The starting design is an antibody Fv against a transposase from Flammeovirga, whose sequence here may be a single domain. It sits mainly on the target's N-terminal helix and the loops around it. Residues are numbered sequentially along each chain. All structures and effects on binding are computed estimates, untested by experiment.

Target: MNDDLLALFFPEGMLDFFEIEDYTNSSAELQIYLKEKDIPPVEYSHLELQKRGFHDPKTIEDFPIRGKKVKLIVKRRRWAEKDAHLKLSRDWKLVAKGTRMSEEYASFLKELARY

Starting design: VH: QVQLQQSGADLVRPGASVKLSCTASGFIHNDFNIHWVKQRPEQGLEWIGRIKLNNGRTKYAPKFQDKATLTADTSSNTAYLQLSSLTSEDTAVYYCGRFRRPASWGQGTTLTVSS VL: DIVMTQSQKLMSTSVGDRVSITCKASQIVDEGVAWYQQKPGQSPKPLIYLASRRFTGVPDRFTGSGSGTDFTLTINNVQSDDLADYFCLQLYSDPLTFGAGTKLELK

Co-folded model of the target and the binder:
């Protein structure tokens, strides 16, 4: 499956923040690896941020893609202000408030906001 | 929305080469393919190939492997289609396109090959 | 290569009619089909992706259906603005291939 076709299964807006890093396709399920893009969160635009890697991957089971069970393995980024005292992450609740969205995208953002 | 701006019409002699451009804007990240499509009068659309803007990875339709060369300038988000050893069969409108959501097509570039 | 066949090259219709344009793939392409509209002198305009999903901004009188090999674009309540060429594209397998198009014109 080429990545243009694969991207069409995702709700509009979702791949604004995530790129498809890899996928595996078996007879039983499609697994899709998503990586948060290197775009600093706008809520911290007043700060000088440094990249601080990723959170542990979060698995979202049974993401609603027509005709298949799909497992999403999602890597979210961390940042830090120059002092590195506190780790900072995108506030997915703020993304949800600023976006007109499908039910599928809203559910995805809700899962990302659960910590 | 994503916009694709193509270079202007060109008139060239047989045997020459030409390089057509397609500049993308209005996106958050350039991790998508630009597709190139040939359209001749009274004939269908023919897929030439694709190039991924962020890394230059290409795929060609077999019939265009010896005719077309796809390149990209990641810093300007511009994709290029070079056509070599031009003949009258290369007279066509050439489109670039994004086959994701949102989808978009460039305005087309008319190439005329005439002696 | 996967051949996309649009058996009707030209269809005549009237405003208010329902029109169905067909596209058949030479092998299974699942839902990997898109539909595009093109008016003379203009670039293609996206209508349908994944066989049945409308792109943002496409009126709901345009509907797509089908899976596997047989696909249909249906235009309900045809408007004069809908007079154009319509073609399918399969994105399932490289090389990507287009149908030859179906021209919709007024009687």
């Amino acid at each position: 499956m080429n990545d243009d076709l694969l991207a069409l299964f995702f709700p509009e807006g979702m791949l604004d923040f995530f790129e498809i890093e890899d996928y595996t396709n078996s007879s039983a399920e499609l697994q899709i690896y998503l990586k948060e893009k290197d775009i600093p969160p706008v809520e911290y635009s007043h700060l000088e941020l440094q990249k601080r890697g990723f959170h542990d991957p979060k698995t979202i089971e049974d993401f609603p893609i027509r005709g298949k069970k799909v497992k999403l393995i999602v890597k979210r980024r961390r940042w830090a202000e120059k002092d590195a005292h506190l780790k900072l992450s995108r506030d997915w609740k703020l993304v949800a408030k600023g976006t007109r969205m499908s039910e599928e995208y809203a559910s995805f953002l809700k899962e990302l906001a659960r910590y | 929305q994503v916009q694709l701006q193509q270079s202007g019409a060109d008139l060239v002699r047989p045997g020459a080469s030409v390089k057509l451009s397609c500049t993308a804007s209005g996106f958050i990240h350039n991790d998508f393919n630009i597709h190139w499509v040939k359209q001749r009068p009274e004939q269908g659309l023919e897929w030439i190939g694709r190039i991924k803007l962020n890394n230059g990875r290409t795929k060609y339709a077999p019939k265009f492997q010896d005719k077309a060369t796809l390149t990209a300038d990641t810093s300007s988000n511009t994709a290029y289609l070079q056509l070599s050893s031009l003949t009258s069969e290369d007279t066509a409108v050439y489109y670039c396109g994004r086959f994701r959501r949102p989808a978009s097509w460039g305005q087309g570039t008319t190439l005329t090959v005439s002696s | 290569d996967i051949v996309m066949t649009q058996s009707q090259k030209l269809m005549s219709t009237s405003v208010g009619d329902r029109v169905s344009i067909t596209c058949k793939a030479s092998q299974i392409v699942d839902e990997g089909v898109a539909w595009y509209q093109q008016k003379p002198g203009q670039s293609p305009k996206p209508l349908i992706y994944l066989a049945s999903r409308r792109f943002t901004g496409v009126p709901d009188r345009f509907t797509g259906s089908g899976s596997g090999t047989d696909f249909t674009l249906t235009i309900n309540n045809v408007q004069s603005d809908d007079l154009a060429d319509y073609f399918c594209l399969q994105l399932y397998s490289d090389p990507l291939t287009f149908g030859a198009g179906t021209k919709l014109e007024l009687k």

Heavy-chain N33, H35, K52 and R100 gather around the target's acidic D3 and D4, while heavy-chain R101 and light-chain Y49 and L50 meet target L8. Each trial edits the baseline, the best design so far.

The first trial makes heavy-chain N33->D, where the asparagine hydrogen-bonds to target D3 and D4. The edit is predicted to be harmful. The aspartate puts a negative charge beside D4, and heavy-chain R100 loses its salt bridge to D3. Repulsion from this acidic patch is the likely cause.

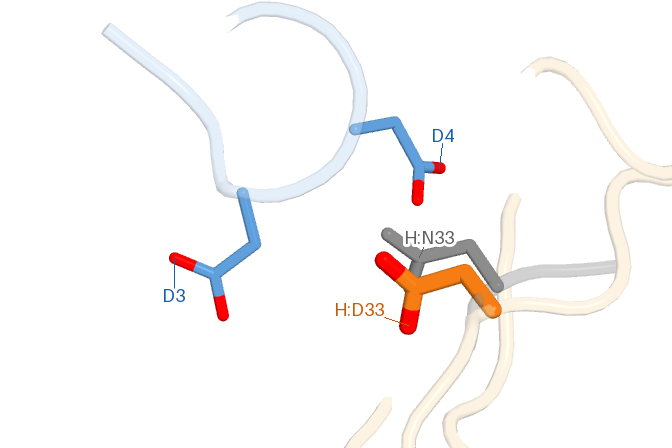
Heavy-chain N33->D near target D3 and D4, with the old side chain gray, the new one orange and target residues blue. Throughout, dashed lines are the polar contacts of just the one model drawn; only those that persist from model to model count as bonds in the text.

Trial 2 pairs heavy-chain R101->A with light-chain L50->T. The arginine hydrogen-bonds to the backbone of target L8 and F10, and the leucine rests against L8 and F9. Predicted binding is weaker. Threonine keeps the leucine's partners, but alanine only grazes L8, and heavy-chain R100 loses its bridges to D3 and D4. The missing arginine is a plausible cause, though the edits are not separated.

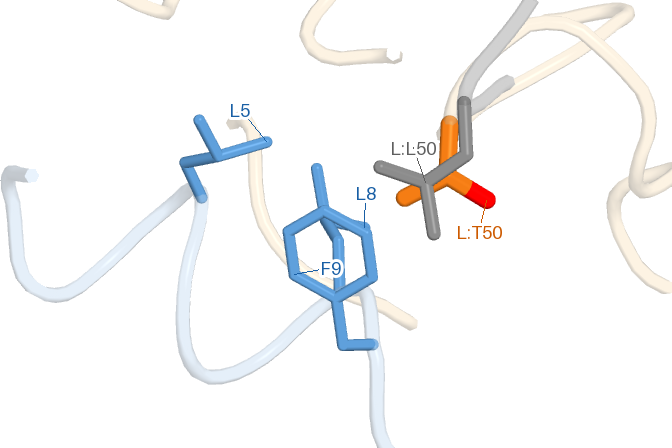
Light-chain L50->T beside target L5, L8 and F9.

Trial 3 combines heavy-chain F99->K and light-chain D94->L, whose original residues only brush the target, at D4 and L8 and at N2 respectively. The variant is expected to be a much weaker binder, and it cannot be placed reliably on the target. Such faint original contacts do not explain the loss.

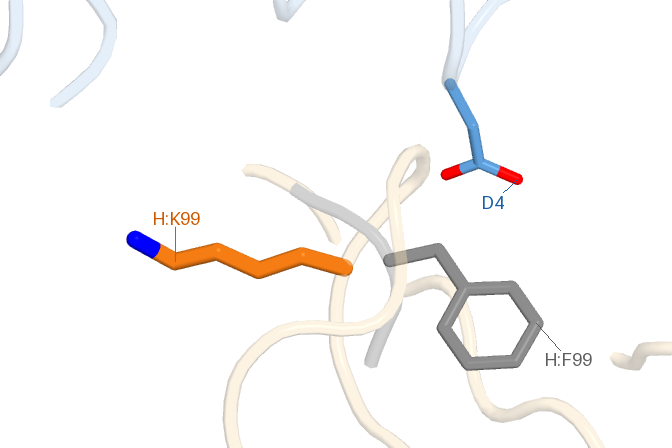
Heavy-chain F99->K near target D4, with the variant laid onto the baseline's pose.

Trial 4 makes heavy-chain F99->L alone, replacing the same ring at the fringe of target D4 and L8. This is predicted to be harmless, with no clear gain, so the baseline stays. Leucine just reaches L8, and light-chain L91 gains contact with L5. The position apparently tolerates another hydrophobic side chain.

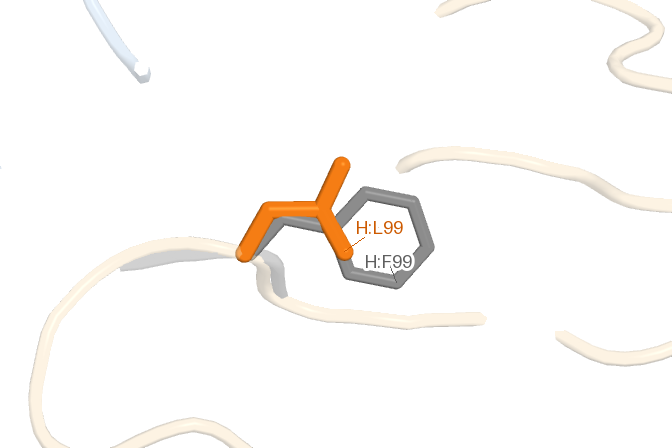
Heavy-chain F99->L, with no target residue close enough to be drawn.

Trial 5 makes light-chain E31->I and Y49->F. The glutamate skims target F9 and R66, and the tyrosine lies against L8. The pair is predicted to be helpful and enters the baseline. Isoleucine nestles against F9, I65 and K68, phenylalanine stays on L8, and heavy-chain R101 gains a salt bridge to E104. A nonpolar side chain probably suits the F9 and I65 surface better than a charged one, although either edit may contribute.

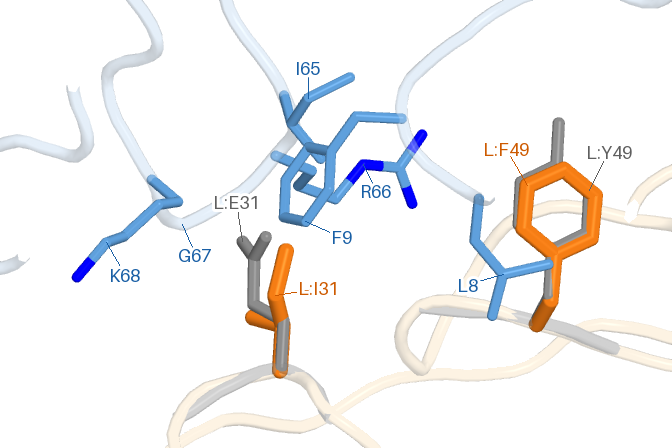
Light-chain E31->I and Y49->F among target L8, F9, I65, R66 and K68, with the old binder laid onto the new pose.

In trial 6, light-chain D30->I replaces an aspartate that forms a salt bridge with target K68. A weaker binder is expected. The isoleucine finds no lasting partner, and the bridge from heavy-chain R101 to E104 also disappears. The charge pair seems to help hold this edge in place.

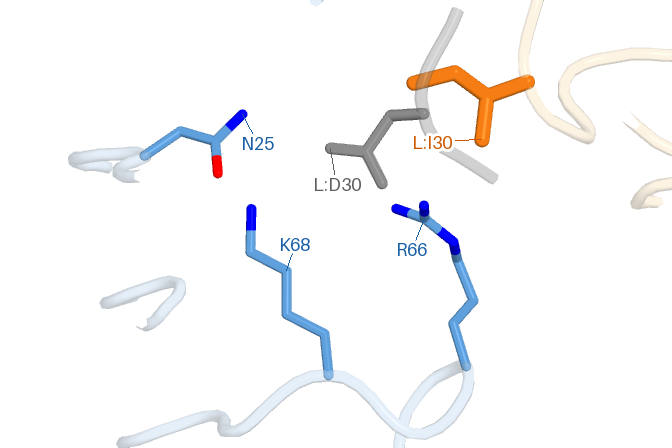
Light-chain D30->I near target N25, R66 and K68.

Trial 7 brings together heavy-chain D31->T and light-chain I31->L and L91->F. The aspartate pairs with target K37, the isoleucine touches F9, I65 and K68, and the leucine meets L5 while its backbone bonds to N2. Predicted binding weakens. Threonine hydrogen-bonds to K37 and phenylalanine adds contact with L8, but light-chain L31 has no persistent contact. Losing that packing or the K37 salt bridge may outweigh the additions.

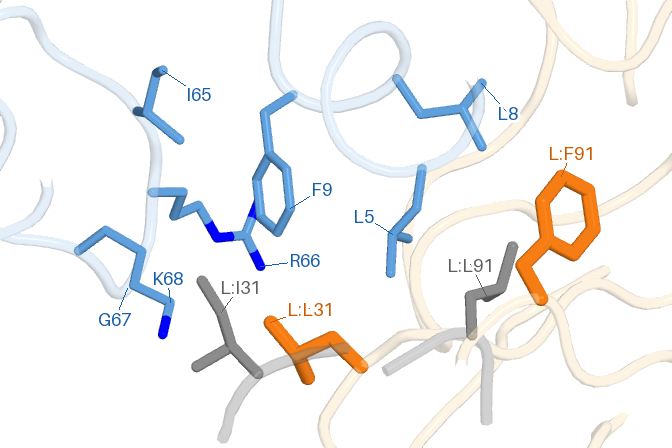
Light-chain L91->F and I31->L facing target L5, L8, F9, I65 and K68.

Trial 8 makes light-chain R53->N, where the arginine forms a salt bridge with target E104. Predicted binding is stronger, and the edit is carried forward. Asparagine lies against R66 and hydrogen-bonds to its backbone, while light-chain L50 reaches I65. A short, neutral side chain probably fits better beside the positive R66, and E104 still has heavy-chain R101 as a partner.

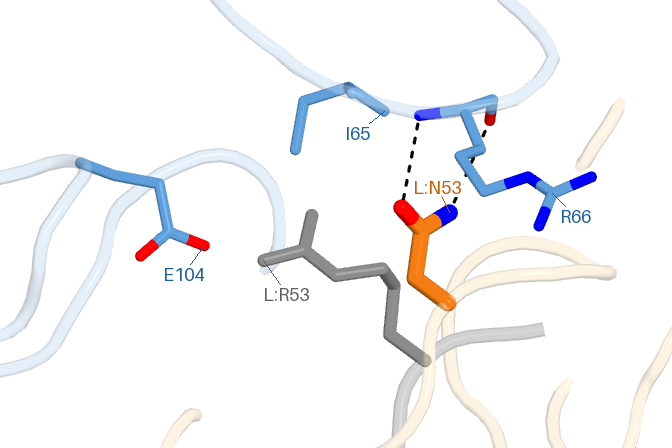
Light-chain R53->N near target I65, R66 and E104.

Trial 9 joins heavy-chain I28->H, at a residue that grazes target D16, with light-chain D30->R, at one that bonds to N25 and pairs with K68. The combination is predicted to be very harmful. Histidine settles against D16, but arginine makes no stable contact, and heavy-chain R101 again loses E104. Reversing the charge near K68 is the likelier cause, given trial 6.

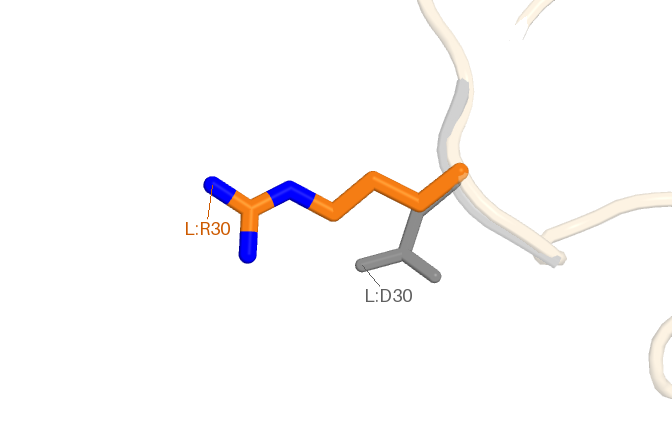
Light-chain D30->R, with the old binder laid onto the new pose and no target residue close enough to be drawn.

Trial 10 makes heavy-chain F99->W and light-chain L50->W and L96->F. Beforehand, F99 brushes target D4 and L8, L50 touches L8, F9 and I65, and L96 skims N2. The result is expected to be a stronger binder and becomes the baseline. Light-chain W50 contacts L5, F9, L30, I65 and V70 and hydrogen-bonds to the L5 backbone. Light-chain F96 rests on N2 and D4, while heavy-chain W99 remains peripheral. Several bonds to D3 vanish, and heavy-chain R50 gains a bridge to D4. Filling the hydrophobic patch with a large ring is an attractive explanation, but no variant isolates it.

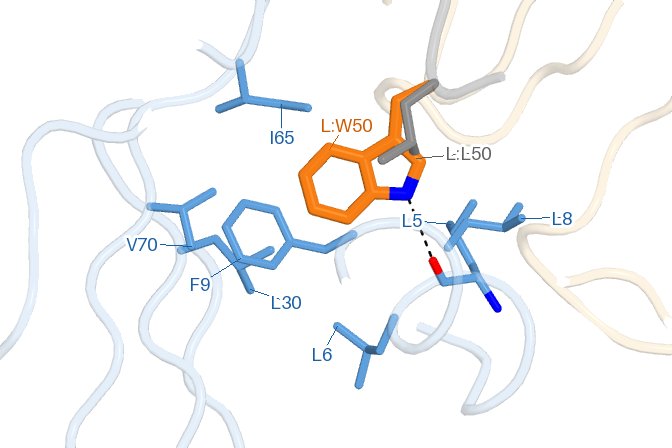
Light-chain L50->W among target L5, F9, L30, I65 and V70.

Trial 11 makes heavy-chain R50->K and P102->V with light-chain L91->V. The original residues bridge to target D4, touch E12 and touch L5, respectively. Predicted binding is much weaker. All keep those partners, and lysine adds D3, but heavy-chain R101 loses its backbone bond with E12 and light-chain Y92 leaves M1. Altered loop shapes might be responsible, since the edited residues' own contacts do not explain the drop.

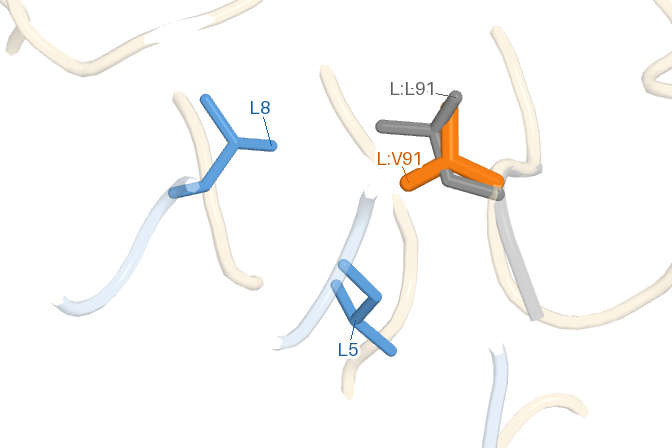
Light-chain L91->V beside target L5 and L8.

In trial 12, heavy-chain R101->L replaces a residue that bonds to the backbone of target L8, F9 and E12 and pairs with E104. The edit is predicted to be severely harmful, and no dependable binding pose emerges. Leucine can supply neither the charge nor the side-chain hydrogen bonds, which suggests that these anchor the interface.

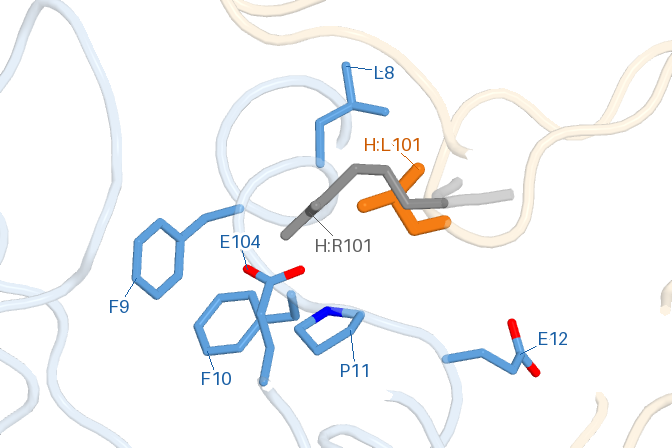
Heavy-chain R101->L near target L8, F9, E12 and E104, with the variant laid onto the baseline's pose.

Trial 13 combines heavy-chain I28->V and R101->Y with light-chain S52->D. The isoleucine touches target D16, the arginine holds the network just described, and the serine grazes R66 and G67. A far weaker binder is expected, and its placement is uncertain. Losing the arginine could suffice, as trial 12 suggests, so little can be inferred about the other edits.

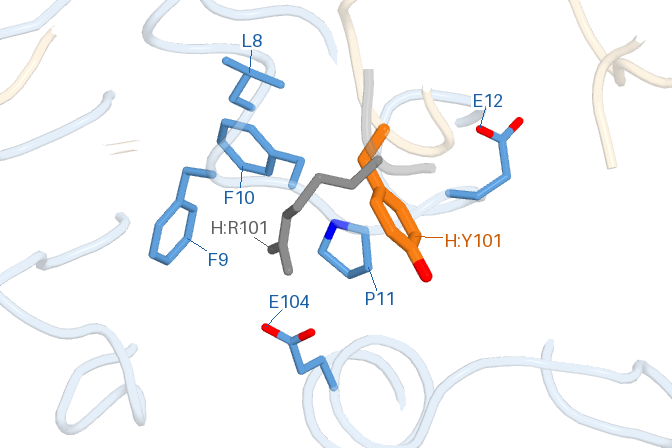
Heavy-chain R101->Y near target L8, F9, E12 and E104, with the variant laid onto the baseline's pose.

Trial 14 makes light-chain D30->Y, replacing the partner of target N25 and K68. Predicted binding is far weaker. Tyrosine holds no consistent contact, and light-chain Y92 loses its backbone bond with N2. As with isoleucine and arginine, greater bulk apparently cannot replace a small acidic group here.

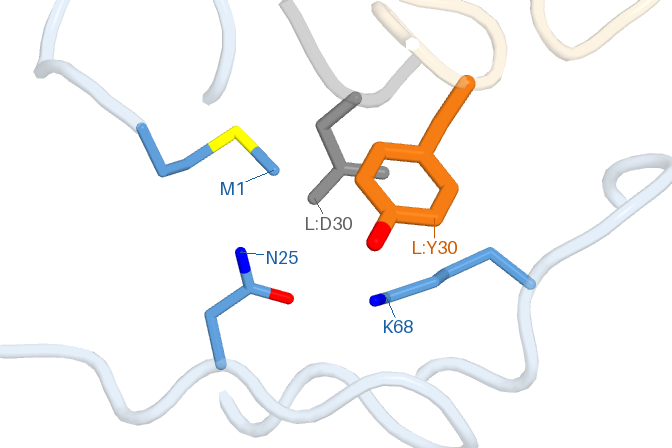
Light-chain D30->Y near target M1, N25 and K68.

Trial 15 makes heavy-chain D31->E and N33->H with light-chain Y92->F. The old residues pair with target K37, hydrogen-bond to D4, and meet M1 and N2, respectively. Together the edits are predicted to be harmful. Those contacts survive, but glutamate sits near the like-charged E19, and heavy-chain I28 loses D16. Repulsion may contribute, though no single edit can be blamed.

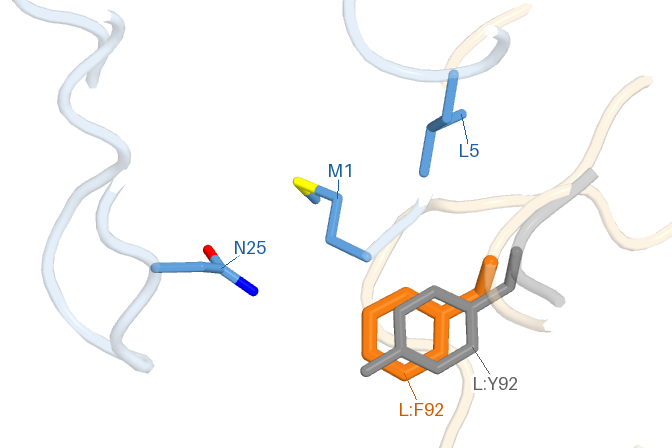
Light-chain Y92->F near target M1, L5 and N25.

The best design overall comes from trial 10. It carries heavy-chain F99->W and light-chain E31->I, Y49->F, L50->W, R53->N and L96->F. It is expected to be a much stronger binder than the start, and its interface is modeled with confidence.

Final design: VH: QVQLQQSGADLVRPGASVKLSCTASGFIHNDFNIHWVKQRPEQGLEWIGRIKLNNGRTKYAPKFQDKATLTADTSSNTAYLQLSSLTSEDTAVYYCGRWRRPASWGQGTTLTVSS VL: DIVMTQSQKLMSTSVGDRVSITCKASQIVDIGVAWYQQKPGQSPKPLIFWASNRFTGVPDRFTGSGSGTDFTLTINNVQSDDLADYFCLQLYSDPFTFGAGTKLELK

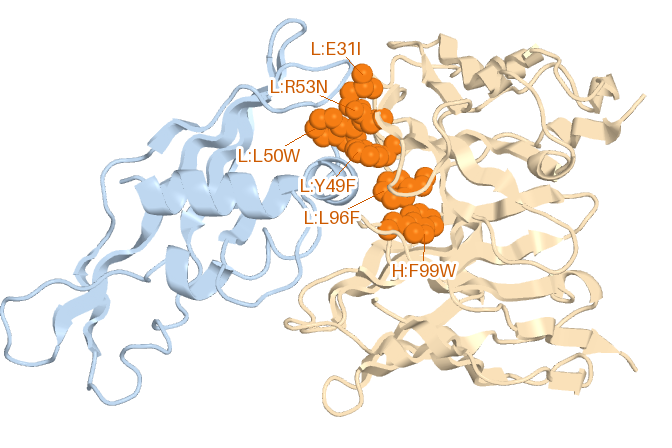
The final complex, with the target pale blue, the binder pale orange and side chains that differ from the start as orange spheres.

For this target, the predictions favor nonpolar cover over L5, L8, F9 and I65, framed by well-matched polar contacts. Light-chain W50 and F49 supply that cover, with I31 and F96 packing nearby, although all four arrived in combined edits. The clearest preferences are arginine at heavy-chain 101, for the target backbone and E104; aspartate at light-chain 30, for N25 and K68; and a neutral asparagine at light-chain 53, beside R66. Target D4 is met by the hydrogen-bond donors and positive charge of heavy-chain N33, H35 and R50. The predictions argue against adding negative charge beside D4, giving up heavy-chain R101 or light-chain D30, and assuming that a set of conservative substitutions is safe because each keeps its partner.